Mutating a helical minibinder against TsaE

The target was the tRNA threonylcarbamoyladenosine biosynthesis protein TsaE from Planctomycetota, with this sequence: MGMSPDQQLESPAHTAYCFSAEDLHDTARLGAALATVLPPGTTVALVGTLGAGKTNLVQAIATASGIPDGTVTSPTFVLCQPHEGTRTLYHLDAYRLKDEDEFLELGPEEYFESDGLTLIEWADRVEGCLPDQRVEIRIEVTGEQSRQFQIIPVGARYQSILGPLRQILEKAADLG

The starting design was a 67-residue minibinder: RRARLLRRFAANLRANLRHGRRWLEQEGVIDGSASPEAQAEAIAEFDEVYRRFLDSHARVIERQLAR

Predicted starting complex, target first:
């Protein structure tokens, strides 16, 4: 039984959109849709195992935001790298942090309160420091090239992105 | 708005320098415990990472100050 790419969303109490990606092309589709629907100042918390595709999704969002391919990387020890395209992207990676105090030394609230898009890989390592209004994306490996993305607005502010997100992704699949 | 942008850059640079030094320590560069080839490789990677880090910040700063 293969997984449906357009799984049904639950009630408002479980406000999430599930997107099944069969390959990196599908991840790019998701990234482009997110770049369209995420308003200024959104913090995106990326959660998934090593190799799940967090950086690939950041790259997809960045490409859709006019940042040249190859610009976004996952450097060994850089915690936050800003990028400028059609909007400012702040790419944070919490993988190598010892604790939340090291994250707080970056002054992360200045990113959260900016008009840029803040994308945090390994965000579960700093969950206590994240804004209570955010978008969480959980990534599960479902095959060698396939992934399942669960897009979860945390708090009320971002609930309204789910409808447009679904519409874009379902429309693009029909054209494809 | 300038002050906030520069504070953000300074904090990020300070944190990344701390983490970069920690990485060089782990790679045996600081205490010289790694082979000379491994040390050279780590230093080259450190240099490239910081070049890209500074370039990306300069681009963002230039764009935001132009507004």
């Amino acid at each position: 039984m293969g997984m449906s790419p357009d799984q049904q969303l639950e009630s408002p109490a479980h406000t999430a959109y599930c997107f099944s990606a069969e390959d990196l092309h599908d991840t790019a589709r998701l990234g482009a849709a997110l770049a369209t629907v995420l308003p200024p100042g959104t913090t995106v918390a990326l959660v998934g195992t090593l190799g799940a595709g967090k950086t690939n999704l950041v790259q997809a969002i960045a490409t859709a935001s006019g940042i040249p391919d190859g610009t976004v990387t996952s450097p060994t020890f850089v915690l936050c790298q800003p990028h400028e395209g059609t909007r400012t992207l702040y790419h944070l990676d919490a993988y190598r942090l010892k604790d939340e105090d090291e994250f707080l030394e970056l002054g992360p609230e200045e990113y959260f309160e900016s008009d840029g898009l803040t994308l945090i890989e390994w965000a579960d390592r700093v969950e206590g420091c994240l804004p209570d209004q955010r978008v969480e994306i959980r990534i599960e490996v479902t095959g060698e090239q396939s992934r399942q993305f669960q897009i979860i607005p945390v708090g009320a502010r971002y609930q309204s992105i789910l409808g447009p997100l679904r519409q874009i992704l379902e429309k693009a699949a029909d054209l494809g | 708005r300038r002050a906030r942008l520069l504070r953000r850059f300074a904090a990020n640079l300070r944190a990344n320098l701390r983490h970069g030094r920690r990485w060089l320590e782990q790679e045996g560069v600081i205490d010289g415990s790694a082979s000379p080839e491994a040390q050279a490789e780590a230093i080259a990677e450190f240099d490239e990472v910081y070049r890209r880090f500074l370039d990306s910040h300069a681009r963002v700063i230039e764009r935001q100050l132009a507004r």

The binder laid two helices across a site of mixed chemistry. A target loop bearing F77, V78 and L79 offered a hydrophobic surface and led into a strand running from C80 to E84, with T88 and Y90 nearby. Beside these lay an acidic, largely helical stretch containing E102, E105 and E110. The binder's first helix faced the acidic stretch and the loop, while its second followed the loop and the strand.

All structures and binding effects here were model predictions, and experiments might show something different. Each trial mutated the baseline, meaning the best design up to that point, and was judged against it.

Trial 1 made the mutations S56A and R67D, and the complex was predicted to form about as readily as before. On the second helix, binder S56 had hydrogen-bonded to target Q81 and the backbone of P82. Alanine gave up those bonds but rested against P82. At the binder's tail, R67 had only grazed target E84 and D115, and aspartate made no lasting contact. Neither original side chain seemed essential, and the baseline was kept.

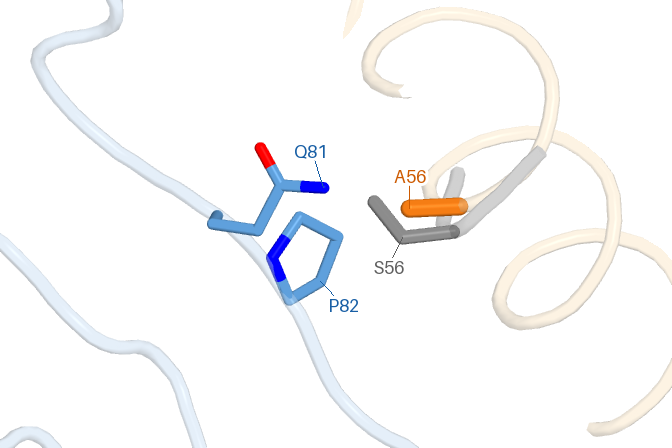
Binder mutation S56A, with the old side chain in gray, the new one in orange, and target Q81 and P82 in blue. These views use one predicted model apiece and draw its polar contacts as dashes; the text goes by what most predictions agree on, which may be fewer bonds.

In trial 2, H19K with V60Y appeared to leave predicted binding essentially unchanged. On the first helix, binder H19 had lain against target L79, whereas lysine also reached F77 and L97 and formed a salt bridge with E102. On the second, V60 had touched target P82 and H83, while tyrosine met P82, T88 and Y90 and hydrogen-bonded to Y90. Meanwhile, binder R7 lost its salt bridge to target E110, and binder R8 traded its hydrogen bonds for one. Gains and losses may have cancelled, and neither mutation was retained.

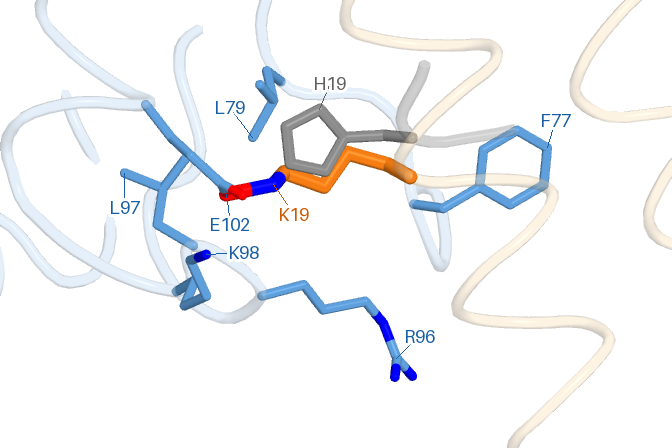
Binder mutation H19K among target F77, L79, L97 and E102.

Trial 3 combined F46E and Y50L, which the model suggested probably bound worse than the baseline. Both aromatic residues had projected from the binder's second helix onto target F77. The mutant could not be placed reliably on the target, so its contacts were unknown. Putting a charge beside a hydrophobic ring while shrinking a neighbour was plausibly costly, although the two effects could not be separated.

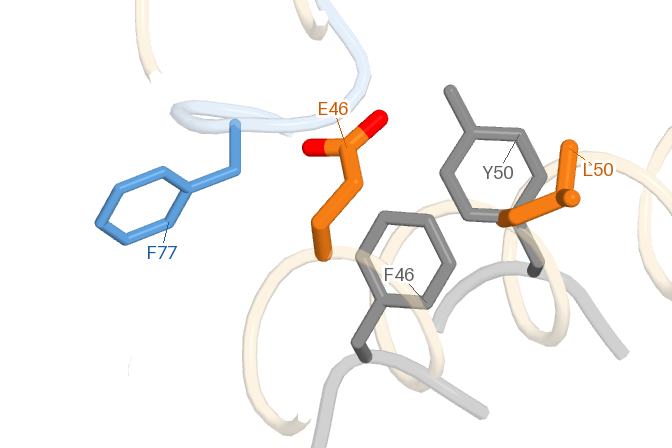
Binder mutations F46E and Y50L beside target F77.

When the binder received G20L and R52T in trial 4, its complex was expected to form less readily. G20, on the first helix, had just skimmed target F77, and R52, on the second, had lightly touched target G70, T71, T73 and Q81. No dependable structure emerged for the pair. Leucine may have needed room that glycine had left free, or threonine may have been too short to replace arginine. The starting design remained the baseline.

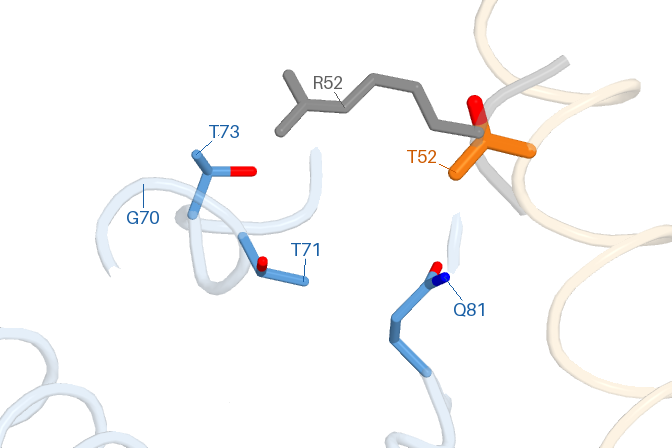
Binder mutation R52T near target G70, T71, T73 and Q81.

N12R, tested alone in trial 5, seemed to have no appreciable effect on modelled binding. Binder N12 had reached from the first helix to touch target C80 and hydrogen-bond to its backbone. The longer arginine instead formed a salt bridge with target E110 and hydrogen bonds to Y111 and the backbones of L106 and G107. Binder R8 rearranged its contacts, and binder R7 lost its salt bridge. One polar network had apparently replaced another of similar worth, and asparagine stayed.

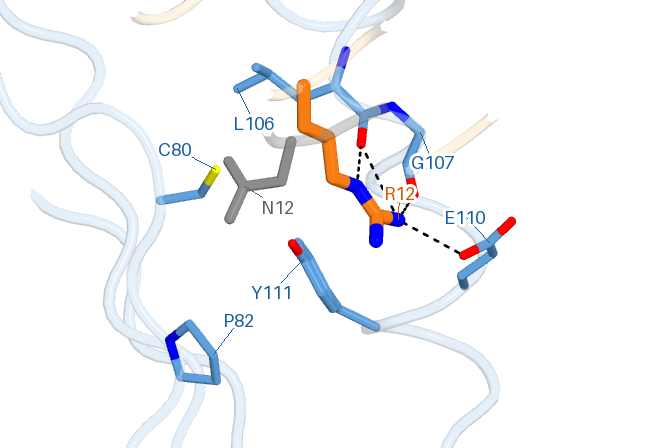
Binder mutation N12R with target C80, L106, G107, E110 and Y111.

Relative to the baseline, H19W with F53P in trial 6 was predicted to bind worse. Binder H19 had contacted target L79, and binder F53 had covered target V78. The model gave no trustworthy arrangement for their replacements. Proline lacks the backbone hydrogen that helical bonding requires and may have distorted the second helix, but the bulky tryptophan could also have contributed. Both were dropped.

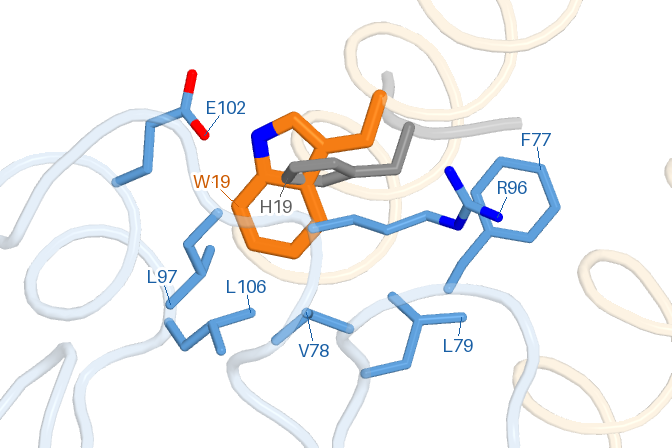
Binder mutation H19W with target F77, V78, L79, R96, L97, E102 and L106.

With R7F in trial 7, the complex was computed to form about as readily as the baseline's. Binder R7, early in the first helix, had made a salt bridge with target E110, while phenylalanine found no stable partner. Exposed salt bridges often contribute little because water competes for both charges, which may explain the tolerance here. The baseline did not change.

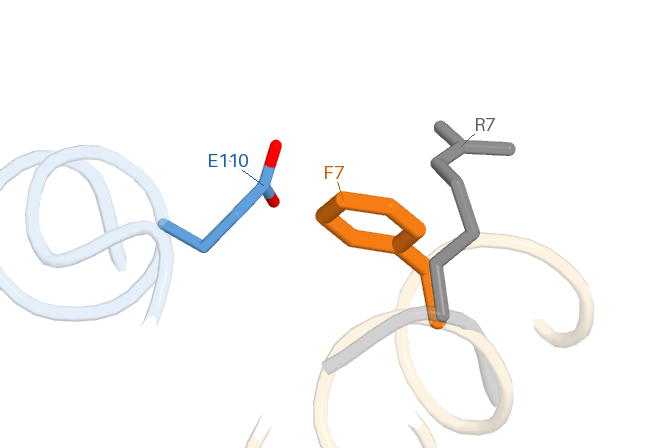
Binder mutation R7F near target E110.

In trial 8, A11R with Q26E appeared to improve predicted binding. Both sat on the first helix. Binder A11 had scarcely reached target E105 and L106, but arginine lay along both and formed a salt bridge with E110. Binder Q26 had lacked a steady partner, whereas glutamate paired with target R96. Binder R8 also gained a salt bridge to target E110 as binder R7 lost its own. Matching charges at two underused positions probably helped, though neither mutation was tested alone. This design became the baseline.

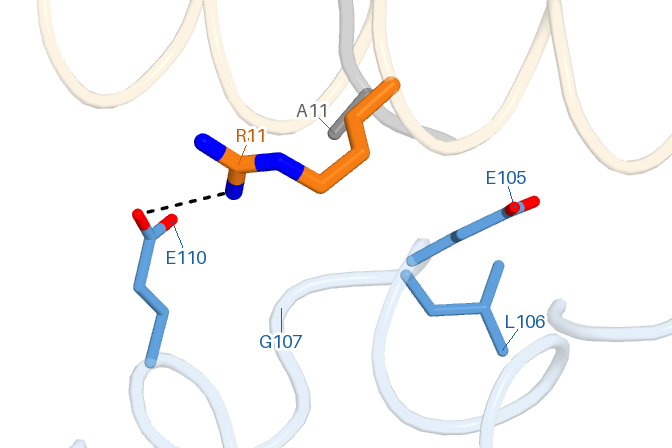
Binder mutation A11R beside target E105, L106, G107 and E110.

Trial 9 introduced G20F and S56F, and by the model's estimate this variant probably bound far worse than the new baseline. Binder G20 had sat at the edge of target F77, and binder S56 had hydrogen-bonded to the backbone of target P82. With no reliable complex to inspect, crowding was only an inference, as two very small residues near the target had both become large rings. The pair was discarded.

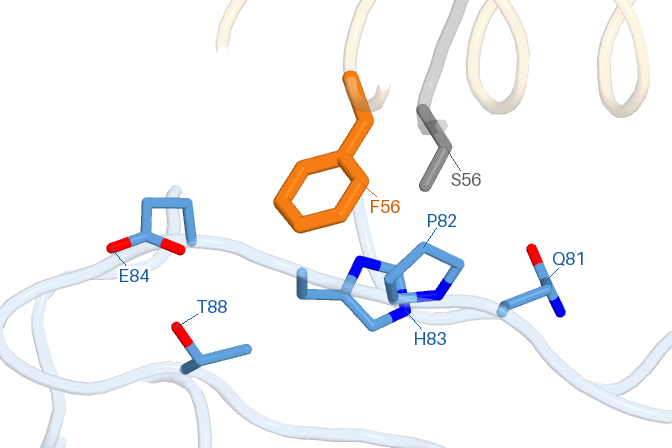
Binder mutation S56F with target Q81, P82, H83, E84 and T88.

Once the second helix took on V49Y and Y50M in trial 10, the complex was predicted to form less readily. Binder V49 had nestled against target P75 and F77, while binder Y50 had no persistent contact in this baseline. The mutant's placement was uncertain. Tyrosine may have been too large for the valine's space, although losing the ring at position 50, as in trial 3, could also have mattered. Neither mutation was kept.

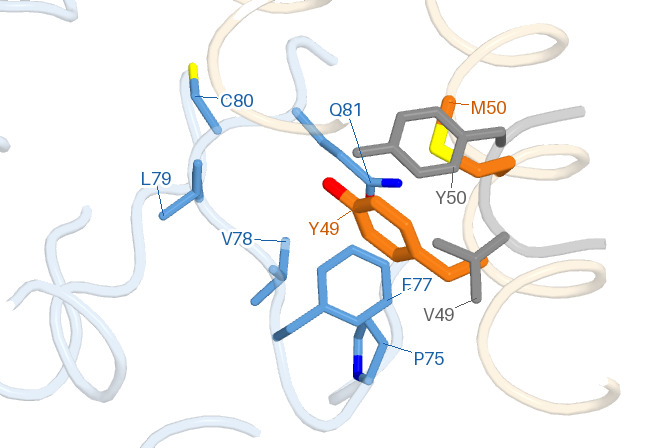
Binder mutations V49Y and Y50M near target P75, F77, V78, L79, C80 and Q81.

In trial 11, S56I alone appeared to impair modelled binding. Isoleucine could not supply the serine side chain's hydrogen bond to the backbone of target P82, and no convincing bound structure was obtained. Yet alanine had lost that bond without evident penalty in trial 1, albeit in another background. Bulk or branching against the target strand was therefore the likelier problem, a reading also consistent with trial 9. Serine stayed.

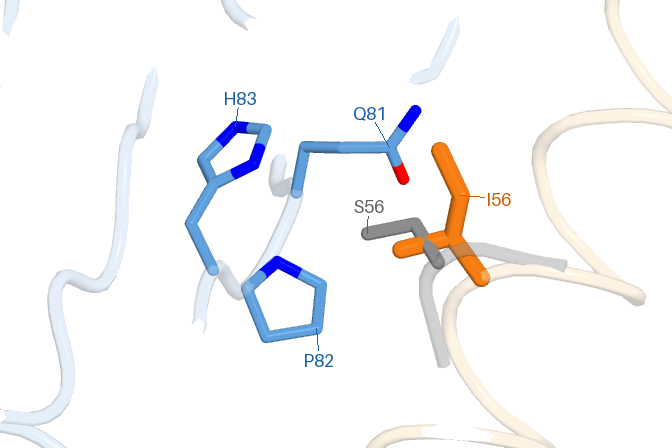
Binder mutation S56I beside target Q81, P82 and H83.

Compared with the baseline, F53Y in trial 12 was predicted to bind far better. Binder F53 had rested on target V78, whereas tyrosine settled against Q81 and P82. Around it, binder N16 gained a hydrogen bond to the backbone of target C80, and binder E45 and Y50 came into contact with target F77 and V78, respectively. Some contacts with target T76 and L106 were lost. The added hydroxyl showed no hydrogen bond to the target, so the benefit may have come from a reseating of the helices, though the contacts did not fully explain its size. F53Y joined the baseline.

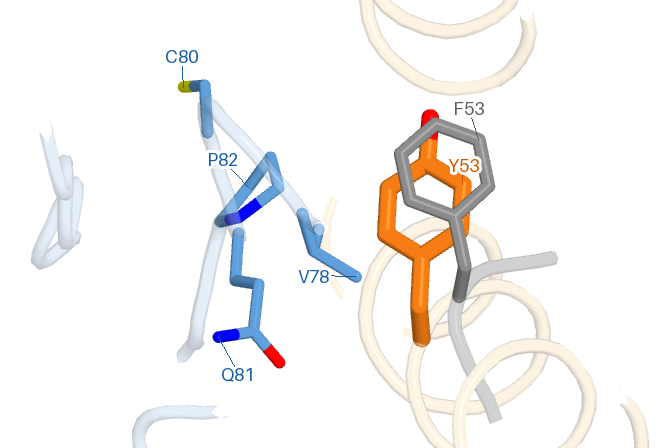
Binder mutation F53Y with target V78, C80, Q81 and P82.

With R8M and V60T in trial 13, the complex was expected to form more readily. Binder R8 had hydrogen-bonded to target Y90, paired with E110 and touched Y111. Methionine fitted against all three without polar bonds, suggesting that a flexible hydrophobic chain suited this partly aromatic patch. Binder T60, similar in shape to valine, kept contact with target P82 and E84 but not H83. Elsewhere, binder R4 gained a salt bridge to target E110 as binder R11 lost one, and binder F9 reached target P82. The mutations' separate contributions were unknown, and both were carried forward.

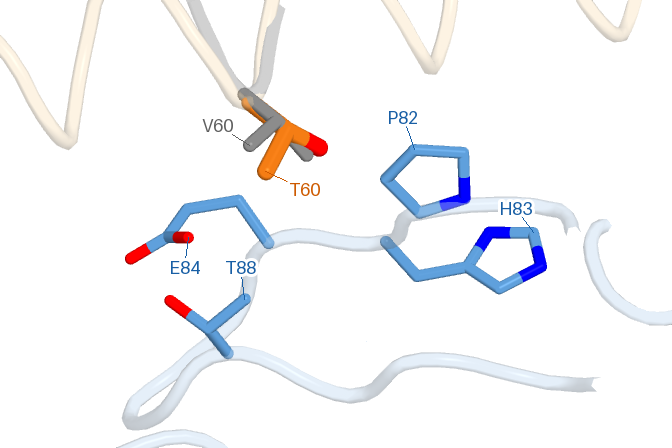
Binder mutation V60T near target P82, H83, E84 and T88.

In trial 14, H57A on the second helix seemed to weaken predicted binding. Binder H57 had only brushed target P82, and alanine actually sat against it, so the local contacts did not account for the result. Farther away, binder N12 regained contact with target C80, but binder R11 lost its hydrogen bonds to the backbones of target L104 and E105 and its contact with G107. Histidine may have helped position the helices, and it was retained.

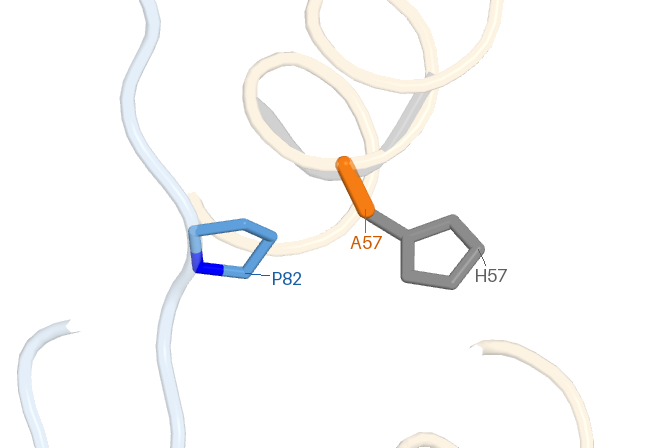
Binder mutation H57A beside target P82.

Trial 15 paired H19N with T60Y, which according to the model probably bound worse than the baseline. By then, binder H19 lay among target F77, V78, L79, R96 and L97 and hydrogen-bonded to E102 and the backbone of T76. Asparagine reached only F77, touching it and bonding to its backbone. Binder Y60 added contacts with target T88 and Y90, but binder M8 lost Y90 and binder F9 lost target P82. An underfilled space at position 19, competition for Y90, or both could have been responsible. The baseline stood.

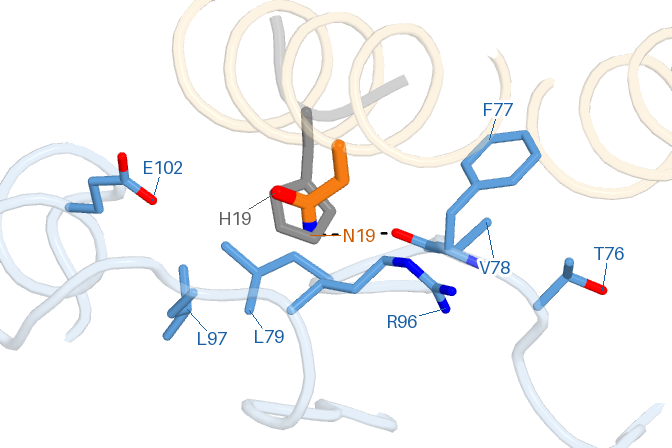
Binder mutation H19N among target T76, F77, V78, L79, R96, L97 and E102.

The best design overall came from trial 13 and was predicted to bind far better than the start, with a confidently modelled interface. It carried R8M, A11R, Q26E, F53Y and V60T.

Its sequence was: RRARLLRMFARNLRANLRHGRRWLEEEGVIDGSASPEAQAEAIAEFDEVYRRYLDSHARTIERQLAR

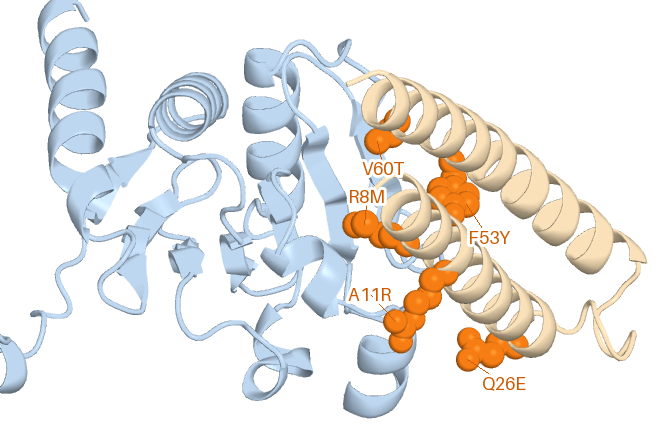
The whole final complex, with the target in pale blue, the binder in pale orange, and side chains that differ from the start as orange spheres.

Taken together, the predictions favored a binder that covered the target's hydrophobic loop and the adjoining strand. Binder W23, F46, V49 and Y50 surrounded target F77, while binder N12 and N16 hydrogen-bonded to the target backbone around C80. The clearest single preference was for tyrosine over phenylalanine at binder position 53, finally resting against target V78, Q81 and P82. Histidine was preferred to alanine at binder position 57, and position 19 seemed to want enough reach to span the loop and target E102, as histidine or lysine could.

Around that core, the favored binder placed R11 along the target's acidic stretch, E26 opposite target R96, a hydrophobic M8 against target Y90 and Y111, and a compact T60 beside target P82, although these were only tested in pairs. The predictions argued for keeping binder position 56 small. With less certainty, because the mutations came in combinations, they also argued against bulk at positions 20 and 49, loss of the aromatic rings at 46 and 50, and proline within the second helix.